Target, a hemerythrin domain-containing protein from Geothrix (possibly one domain of it): MTPPPQIPSADAPNSRTLNARLTADHGEIEGLFRDARMALERDLQAEAHTVVDRIWMRLAVHIRAEHKVVFPALVEVRPDLQSVLQALHEDHDYFMSALAGAVKAMKGPSPDVALIRAALEAVGLRLDSHNAIEEETIYPAADELPREQRLQVLEDVSRELAFLPIRHGR

Starting minibinder, 66 residues: MSMKEKVKELKKQLKKGEVSLDVLFDAYEELQRKYENGEAGLSDEEVEELFDELKELMGKAWKRER

Predicted structure:
């Protein structure tokens, strides 16, 4: 008897908590930032493009799960967090815009590597502070939702995060 | 409708505020599925350009998020 096929992203530290699941996804994204920086330092432009494109898509999926599922559920029971969530939304807008600009700058025959490196550094720095707020305040608060609501949110988040970006670079 | 035609239509609709971020994610997933299955009918360079266009549209739609 062979074991059933394994769903790749479902094997991440998919615990019973929103904090564990979403923090693990933060860790994967942070790893991609390291990969992108290394590729740029080694002048591997095709690899760097592939990695930055993956960062954009992974972050977009993560943020959509938060905007669509987590933040609405949380603000319903914790309206006192509304201003923090608004600041996090503004961070999300910045990340997506800056990374889209970086991806666009990597296209063509003469990419501006200095500009791309600067954009990744700026996003990474702000993302570190942003993720700390989510991991220390927002995700624990979401894990305190009433049990039935929390379980539904976790199921919906897991579904959203199962969307996998393709590998470019052929 | 081809993926080239779909992306062109989505771009037009986005300028009018008539497309959501969810619709753009669905289009991205459709292109990804077709490409992986050999059903896109496009060169690798054309598919890459369509993915790039969809990401740009998603970025614009993101700023208009409801």
């Amino acid at each position: 008897m062979t074991p059933p096929p394994q769903i790749p992203s479902a094997d991440a530290p998919n615990s019973r908590t929103l904090n564990a699941r979403l923090t693990a996804d933060h860790g994967e994204i942070e790893g991609l930032f390291r990969d992108a920086r290394m590729a740029l330092e080694r002048d591997l432009q095709a690899e760097a493009h592939t990695v930055v494109d993956r960062i954009w898509m992974r972050l977009a999926v993560h943020i959509r799960a938060e905007h669509k599922v987590v933040f609405p559920a949380l603000v319903e029971v914790r309206p006192d967090l509304q201003s923090v969530l608004q600041a996090l939304h503004e961070d999300h807008d910045y990340f997506m815009s800056a990374l889209a600009g970086a991806v666009k700058a990597m296209k063509g025959p003469s990419p501006d590597v200095a500009l791309i490196r600067a954009a990744l550094e700026a996003v990474g720095l702000r993302l570190d502070s942003h993720n700390a707020i989510e991991e220390e305040t927002i995700y624990p608060a979401a894990d305190e939702l009433p049990r039935e609501q929390r379980l539904q949110v976790l199921e919906d988040v897991s579904r959203e995060l199962a969307f996998l970006p393709i590998r470019h670079g052929r | 409708m081809s993926m080239k035609e779909k992306v062109k239509e989505l771009k037009k609709q986005l300028k009018k505020g008539e497309v959501s971020l969810d619709v753009l994610f669905d289009a991205y997933e459709e292109l990804q599925r077709k490409y992986e299955n050999g059903e896109a009918g496009l060169s690798d360079e054309e598919v890459e350009e369509l993915f790039d266009e969809l990401k740009e549209l998603m970025g614009k739609a993101w700023k208009r998020e409801r």

The site is a helical surface around target Trp56, Met57 and Met96, bordered by charged residues and a loop carrying Phe163 and Ile166. The binder faces it with its second and third helices. All structures and binding effects here are calculated, and only experiments could confirm them.

Each candidate mutates the incumbent, the best binder so far. Mutated residues are always the binder's, and the partners they touch are the target's.

## Candidate 1

Q: Glu48 only grazes target His49. What does E48D do?

A: It is predicted to be tolerated, leaving the incumbent in place. Asp48 brushes Arg167, His168 and Arg170, probably too lightly to matter.

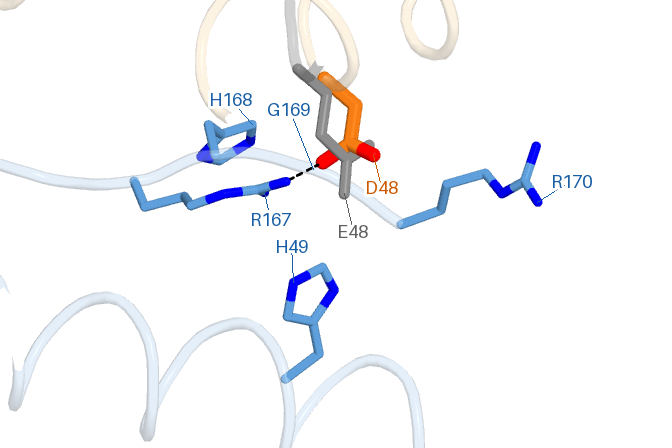
E48D near target His49, Arg167 and Arg170, with the old side chain gray, the new one orange and target residues blue. Each close-up shows one of several predicted models, with close polar atoms joined by dashes; some don't hold up in repeat predictions, and the text doesn't count them.

## Candidate 2

Q: Phe25 rests on Met57, Ala60 and Arg64, while Lys55 lies against Trp56 and pairs with Asp53. What about F25E with K55I?

A: The pair is predicted to be damaging and is dropped. No reliable pose emerges. Charging a largely nonpolar patch or losing the salt bridge could be responsible.

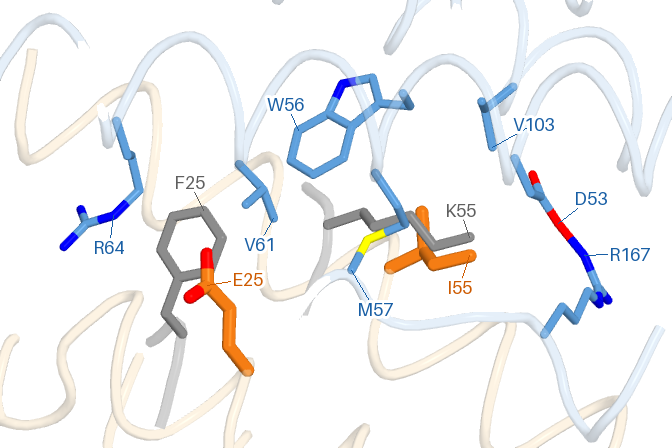
F25E and K55I with target Asp53, Trp56, Met57 and Arg64.

## Candidate 3

Q: Glu56 has slight contact with Lys104. How does E56D fare?

A: The prediction is neutral, so Glu56 stays. The shorter acid finds no lasting partner, but there was apparently little to lose.

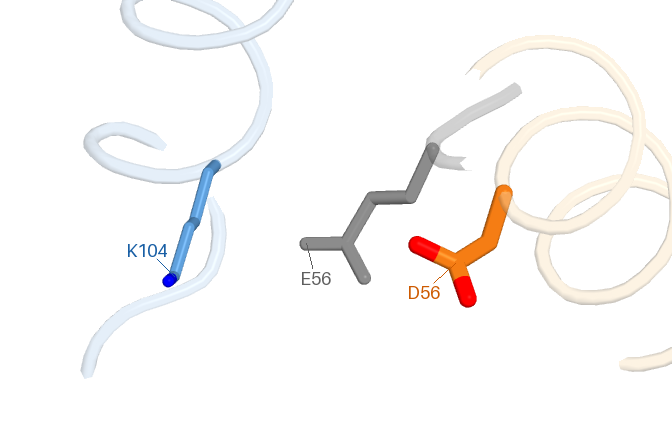
E56D beside target Lys104.

## Candidate 4

Q: Asp52 forms a salt bridge with Lys107 but sits near the like-charged Asp53. What follows from D52E?

A: It is predicted to be tolerated, and is not adopted. Glu52 remains near Asp53, while binder Glu56 takes over the bridge, perhaps evening things out.

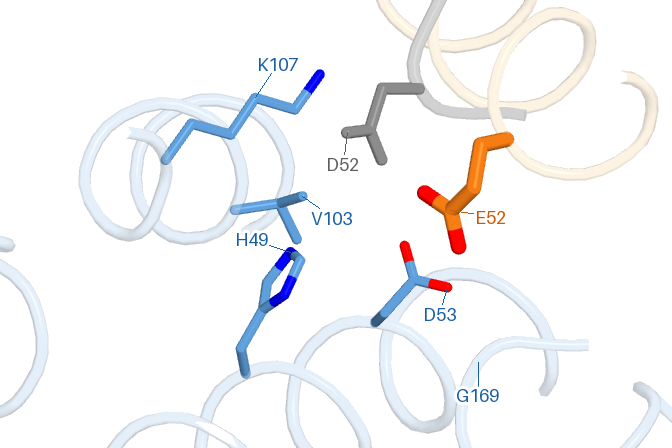
D52E with target Asp53 and Lys107.

## Candidate 5

Q: Tyr35 has no consistent target contact. What happens with Y35A?

A: It is predicted to be tolerated, though the variant's pose is too uncertain to interpret. The incumbent keeps Tyr35.

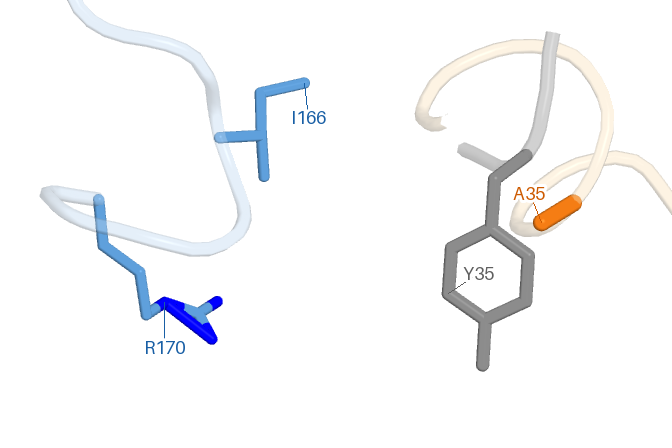
Y35A near target Ile166 and Arg170.

## Candidate 6

Q: Lys55 touches Trp56 and bridges to Asp53. What does the charge reversal K55E bring?

A: The predicted effect is neutral, and the incumbent stands. Glu55 lies against Trp56 and Met57 and pairs with Arg167, which may offset repulsion from Asp53.

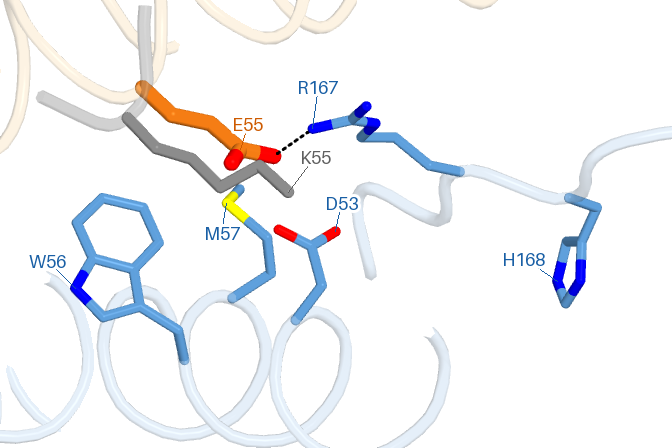
K55E among target Asp53, Trp56, Met57 and Arg167.

## Candidate 7

Q: Glu48, Phe51 and Gly59 skim His49, Ile166 and Trp56, respectively. What about E48D, F51Y and G59I together?

A: This set is predicted to be strongly advantageous and becomes the incumbent. Ile59 packs against Trp56 and Met96, while Asp48 and Tyr51 make little or no contact. Isoleucine plausibly fills space that glycine left empty and steadies the helix, though its share is not isolated.

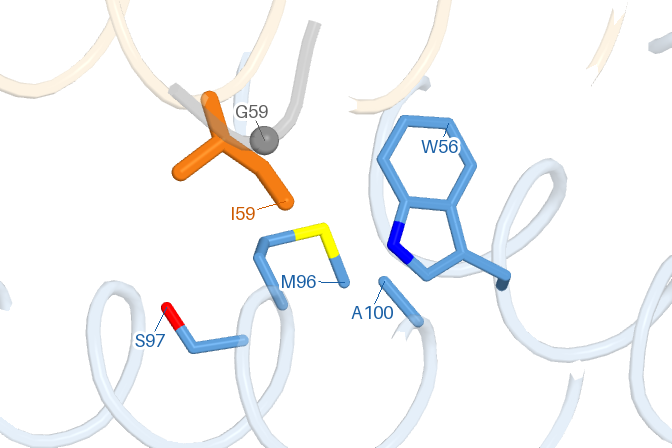
G59I facing target Trp56 and Met96.

## Candidate 8

Q: Met58 touches Trp56, while Trp62 covers Ala60, Ile63 and Met96 and hydrogen-bonds to His67. How do M58I and W62M fare?

A: Both are carried forward, as the pair is predicted to be highly advantageous. The nonpolar partners remain, the hydrogen bond goes, and binder Tyr28 and Glu29 reach target Pro165. Smaller side chains may let the helices settle closer, but neither mutation can be credited alone.

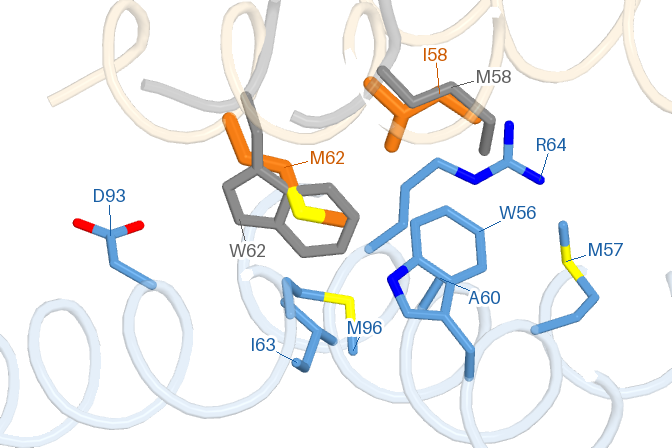
M58I and W62M with target Trp56, Ala60, Ile63 and Met96.

## Candidate 9

Q: Glu29 contacts Phe163 and Pro165, Lys55 contacts Asp53 and Trp56, and Lys63 leans on Asp93. What do E29V, K55L and K63L do?

A: They are predicted to be severely damaging and are discarded. Val29 keeps only Phe163, Leu55 keeps only Trp56, and Leu63 hardly reaches the target. The design seems to give up charged partners without gaining nonpolar ones.

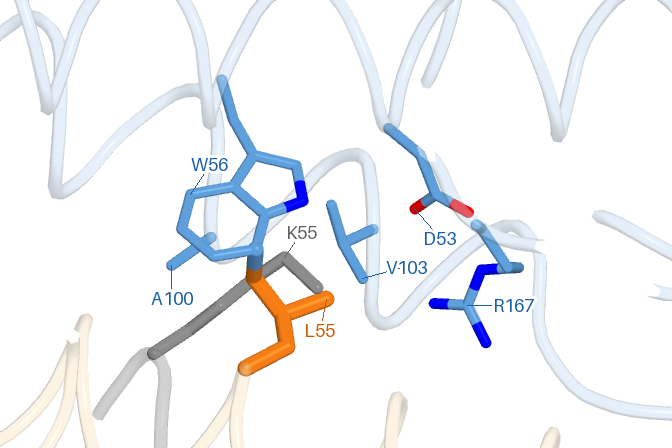
K55L near target Asp53 and Trp56.

## Candidate 10

Q: Phe25 spans Met57, Ala60, Val61, Arg64 and Phe163, Asp52 pairs with Lys107, and Ile59 covers Trp56 and Met96. What about F25L, D52Q and I59F?

A: The prediction is heavily damaging, so the incumbent stays. Without a dependable pose, lost packing at 25, lost charge at 52 and crowding at 59 all remain possible causes.

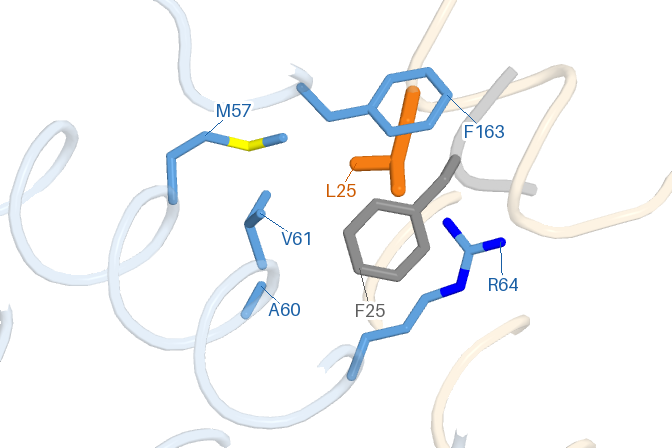
F25L with target Met57, Val61, Arg64 and Phe163.

## Candidate 11

Q: Lys55 bridges to Asp53 and touches Trp56, close to the like-charged Arg167. What does K55Y do?

A: This mutation is predicted to be very damaging and is rejected. Tyr55 packs against Trp56 and hydrogen-bonds to Asp53, while binder Glu29 loses Pro165. The rigid ring may fit poorly, but the contacts hardly explain so large a drop.

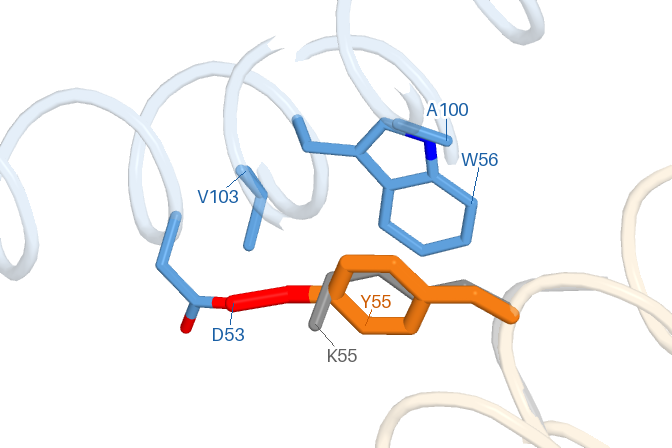
K55Y beside target Asp53 and Trp56.

## Candidate 12

Q: Glu36 lightly touches Ile166, His168 and Gly169. How does E36L fare?

A: It is predicted to be tolerated, without displacing the incumbent. Leu36 settles on His168, but binder Tyr28 and Glu29 lose Pro165, possibly an even trade.

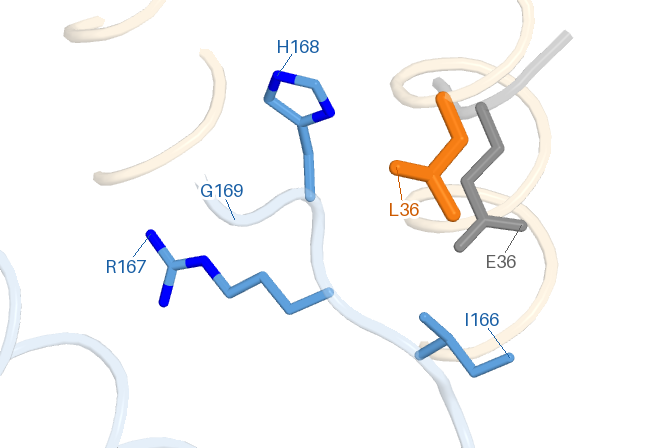
E36L near target Ile166 and His168.

## Candidate 13

Q: Lys55 meets Asp53 and Trp56, and Met62 meets Ala60, Ile63 and Met96. What follows from K55N with M62I?

A: Together they are predicted to be tolerated, and neither is kept. Asn55 retains Trp56, and Ile62 retains Ile63 and Met96. New bonds from binder Asp48 and Asp52 to Arg167 may compensate for the lost partners.

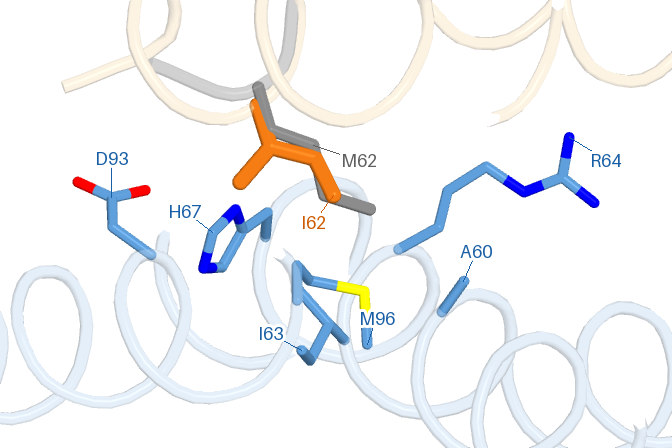
M62I with target Ala60, Ile63 and Met96.

## Candidate 14

Q: Lys55 still lies on Trp56, between Asp53 and Arg167. What does K55M bring?

A: K55M is predicted to be advantageous and joins the incumbent. Met55 keeps Trp56 and adds Ala100 and Val103. Its flexible, unbranched chain probably reaches a nonpolar patch that tyrosine and leucine missed, without repelling Arg167. Binder Glu36 also bonds to His168, but it did so in candidates 9 and 11 too.

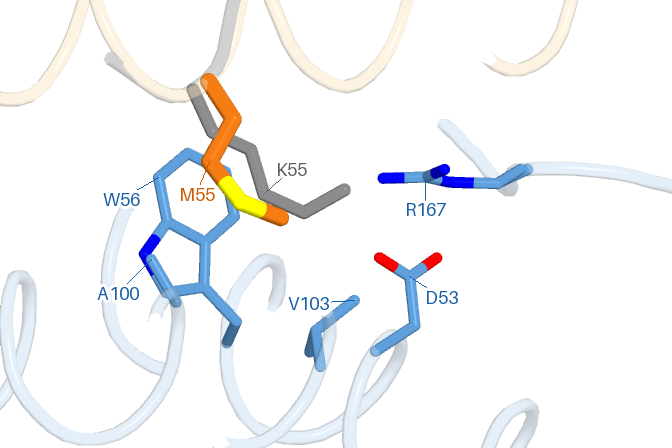
K55M with target Trp56, Ala100 and Val103.

## Candidate 15

Q: Phe25 fills the patch from Met57 to Phe163, Glu29 touches Phe163, and Tyr51 rests on Arg167. What about F25W, E29Y and Y51G?

A: The combination is predicted to be damaging and is set aside. The pose moves: Trp25 loses Met57 and Phe163, and Gly51 has no steady partner. A hydrogen bond from Tyr29 to Glu160 apparently cannot make up for this.

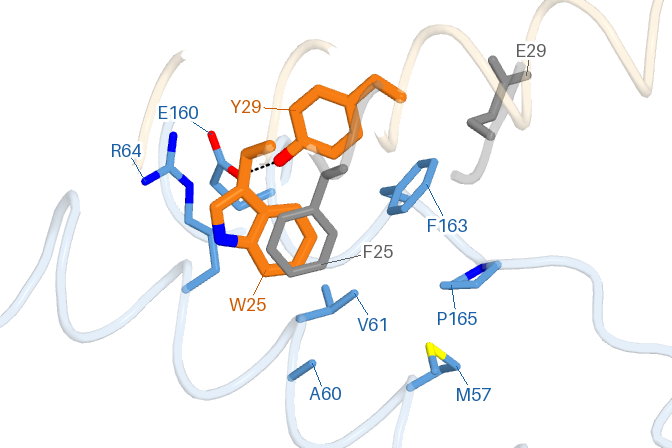
F25W and E29Y with target Met57, Arg64, Glu160 and Phe163.

## Candidate 16

Q: Asp48 now bridges to Lys107, Arg167 and Arg170, while Met55 and Met62 cover nonpolar patches around Trp56 and Met96. How do D48Q, M55V and M62T fare?

A: They are predicted to be strongly damaging, and the incumbent holds. Gln48 disengages, Val55 loses Val103, and Thr62 loses Ile63. The binder shifts, breaking its Asp22 bridges to Arg64 and Lys68. Lost charge and shorter reach may both contribute.

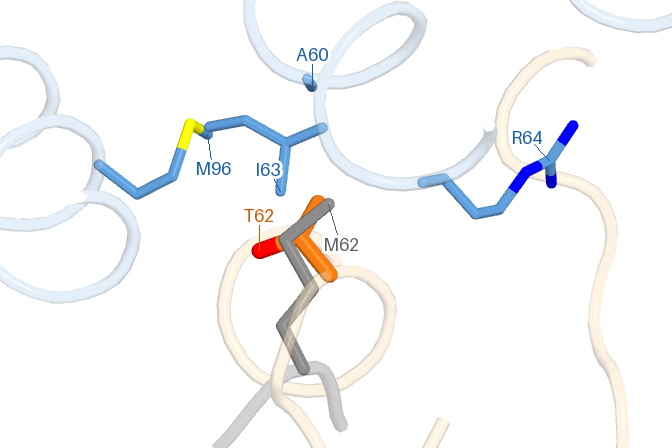
M62T near target Ala60, Ile63 and Met96.

## Candidate 17

Q: Asp48 pairs with three basic residues, including Arg167, which Tyr51 also touches. What do D48S and Y51Q do?

A: The predicted effect is severely damaging, so both are dropped. In a displaced pose, both new residues hydrogen-bond to Lys107, and Gln51 also to Asp53. These neutral groups seem poor substitutes for the salt bridges and aromatic packing.

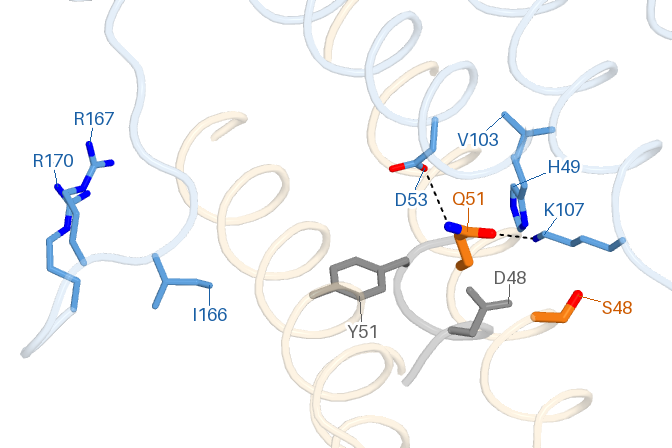
D48S and Y51Q with target Asp53, Lys107, Arg167 and Arg170.

## Candidate 18

Q: Phe25 covers the patch around Val61, Met62 packs by Met96, and Arg66 touches His89. What about F25E, M62N and R66H?

A: This trio is predicted to be very damaging and is not kept. No trustworthy pose is found. Placing polar groups on two nonpolar patches is a plausible cause.

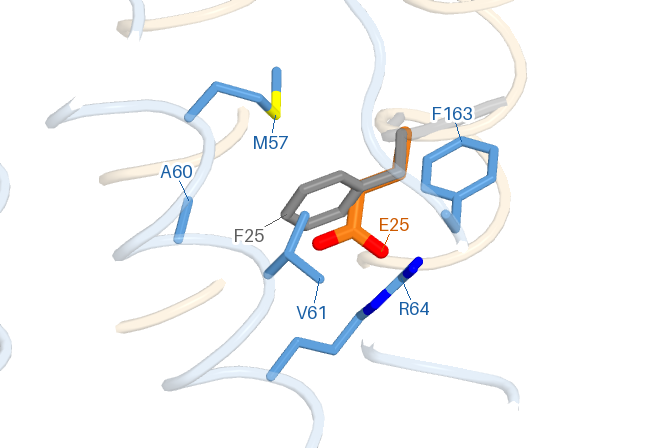
F25E, overlaid on the earlier design's pose, with target Met57, Val61, Arg64 and Phe163.

## Candidate 19

Q: Phe25 lies across Met57, Ala60, Val61, Arg64 and Phe163, Tyr28 touches Met57 and Pro165, and Tyr51 touches Arg167. What follows from F25V, Y28F and Y51D?

A: The incumbent stays, as these are predicted to be heavily damaging. Val25 keeps only Met57 and Phe163, Phe28 moves toward Trp56, and Asp51 pairs with Lys107 but approaches Asp53. Binder Gln32 loses Pro165 and Ile166, suggesting that the shifted helix grips the target loop less well.

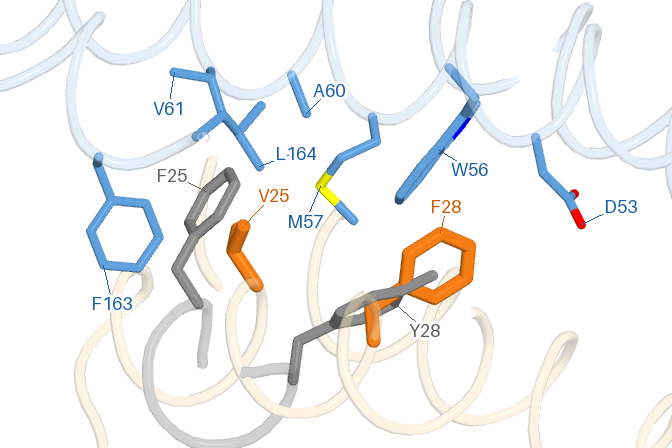
F25V and Y28F with target Trp56, Met57, Val61 and Phe163.

## What this target wants

The best design is candidate 14: MSMKEKVKELKKQLKKGEVSLDVLFDAYEELQRKYENGEAGLSDEEVDELYDELMELIIKAMKRER

It carries E48D, F51Y, K55M, M58I, G59I and W62M. It is predicted to be far better than the start, with a confidently modelled interface.

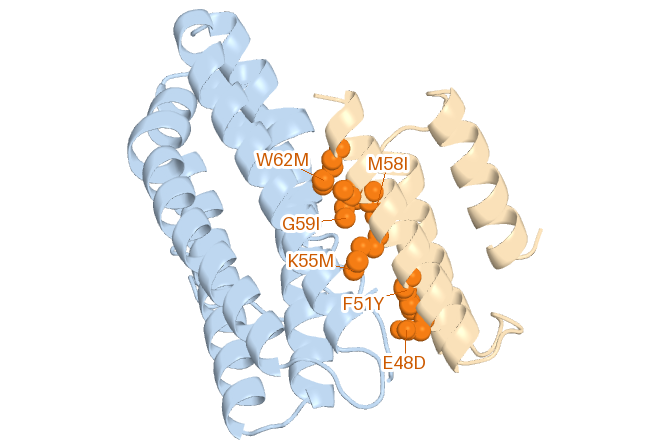
The final complex, with the target pale blue, the binder pale orange and side chains that differ from the start as orange spheres.

The predictions favor medium-sized nonpolar side chains along the binder's third helix: Met55, Ile58 and Ile59 around target Trp56, and Met62 against Ala60, Ile63 and Met96. On the second helix, they favor Phe25 over Met57, Ala60 and Val61, with Tyr28, Glu29 and Gln32 along the target loop. Around this core, they favor acids facing basic residues: binder Asp22 toward Arg64 and Lys68, and Asp48 and Asp52 toward Lys107 and Arg167, with Tyr51 resting on that arginine.

They disfavor tyrosine at 55. They also argue against replacing Phe25, neutralizing Asp48 or making position 62 polar, although those changes appear only alongside other mutations.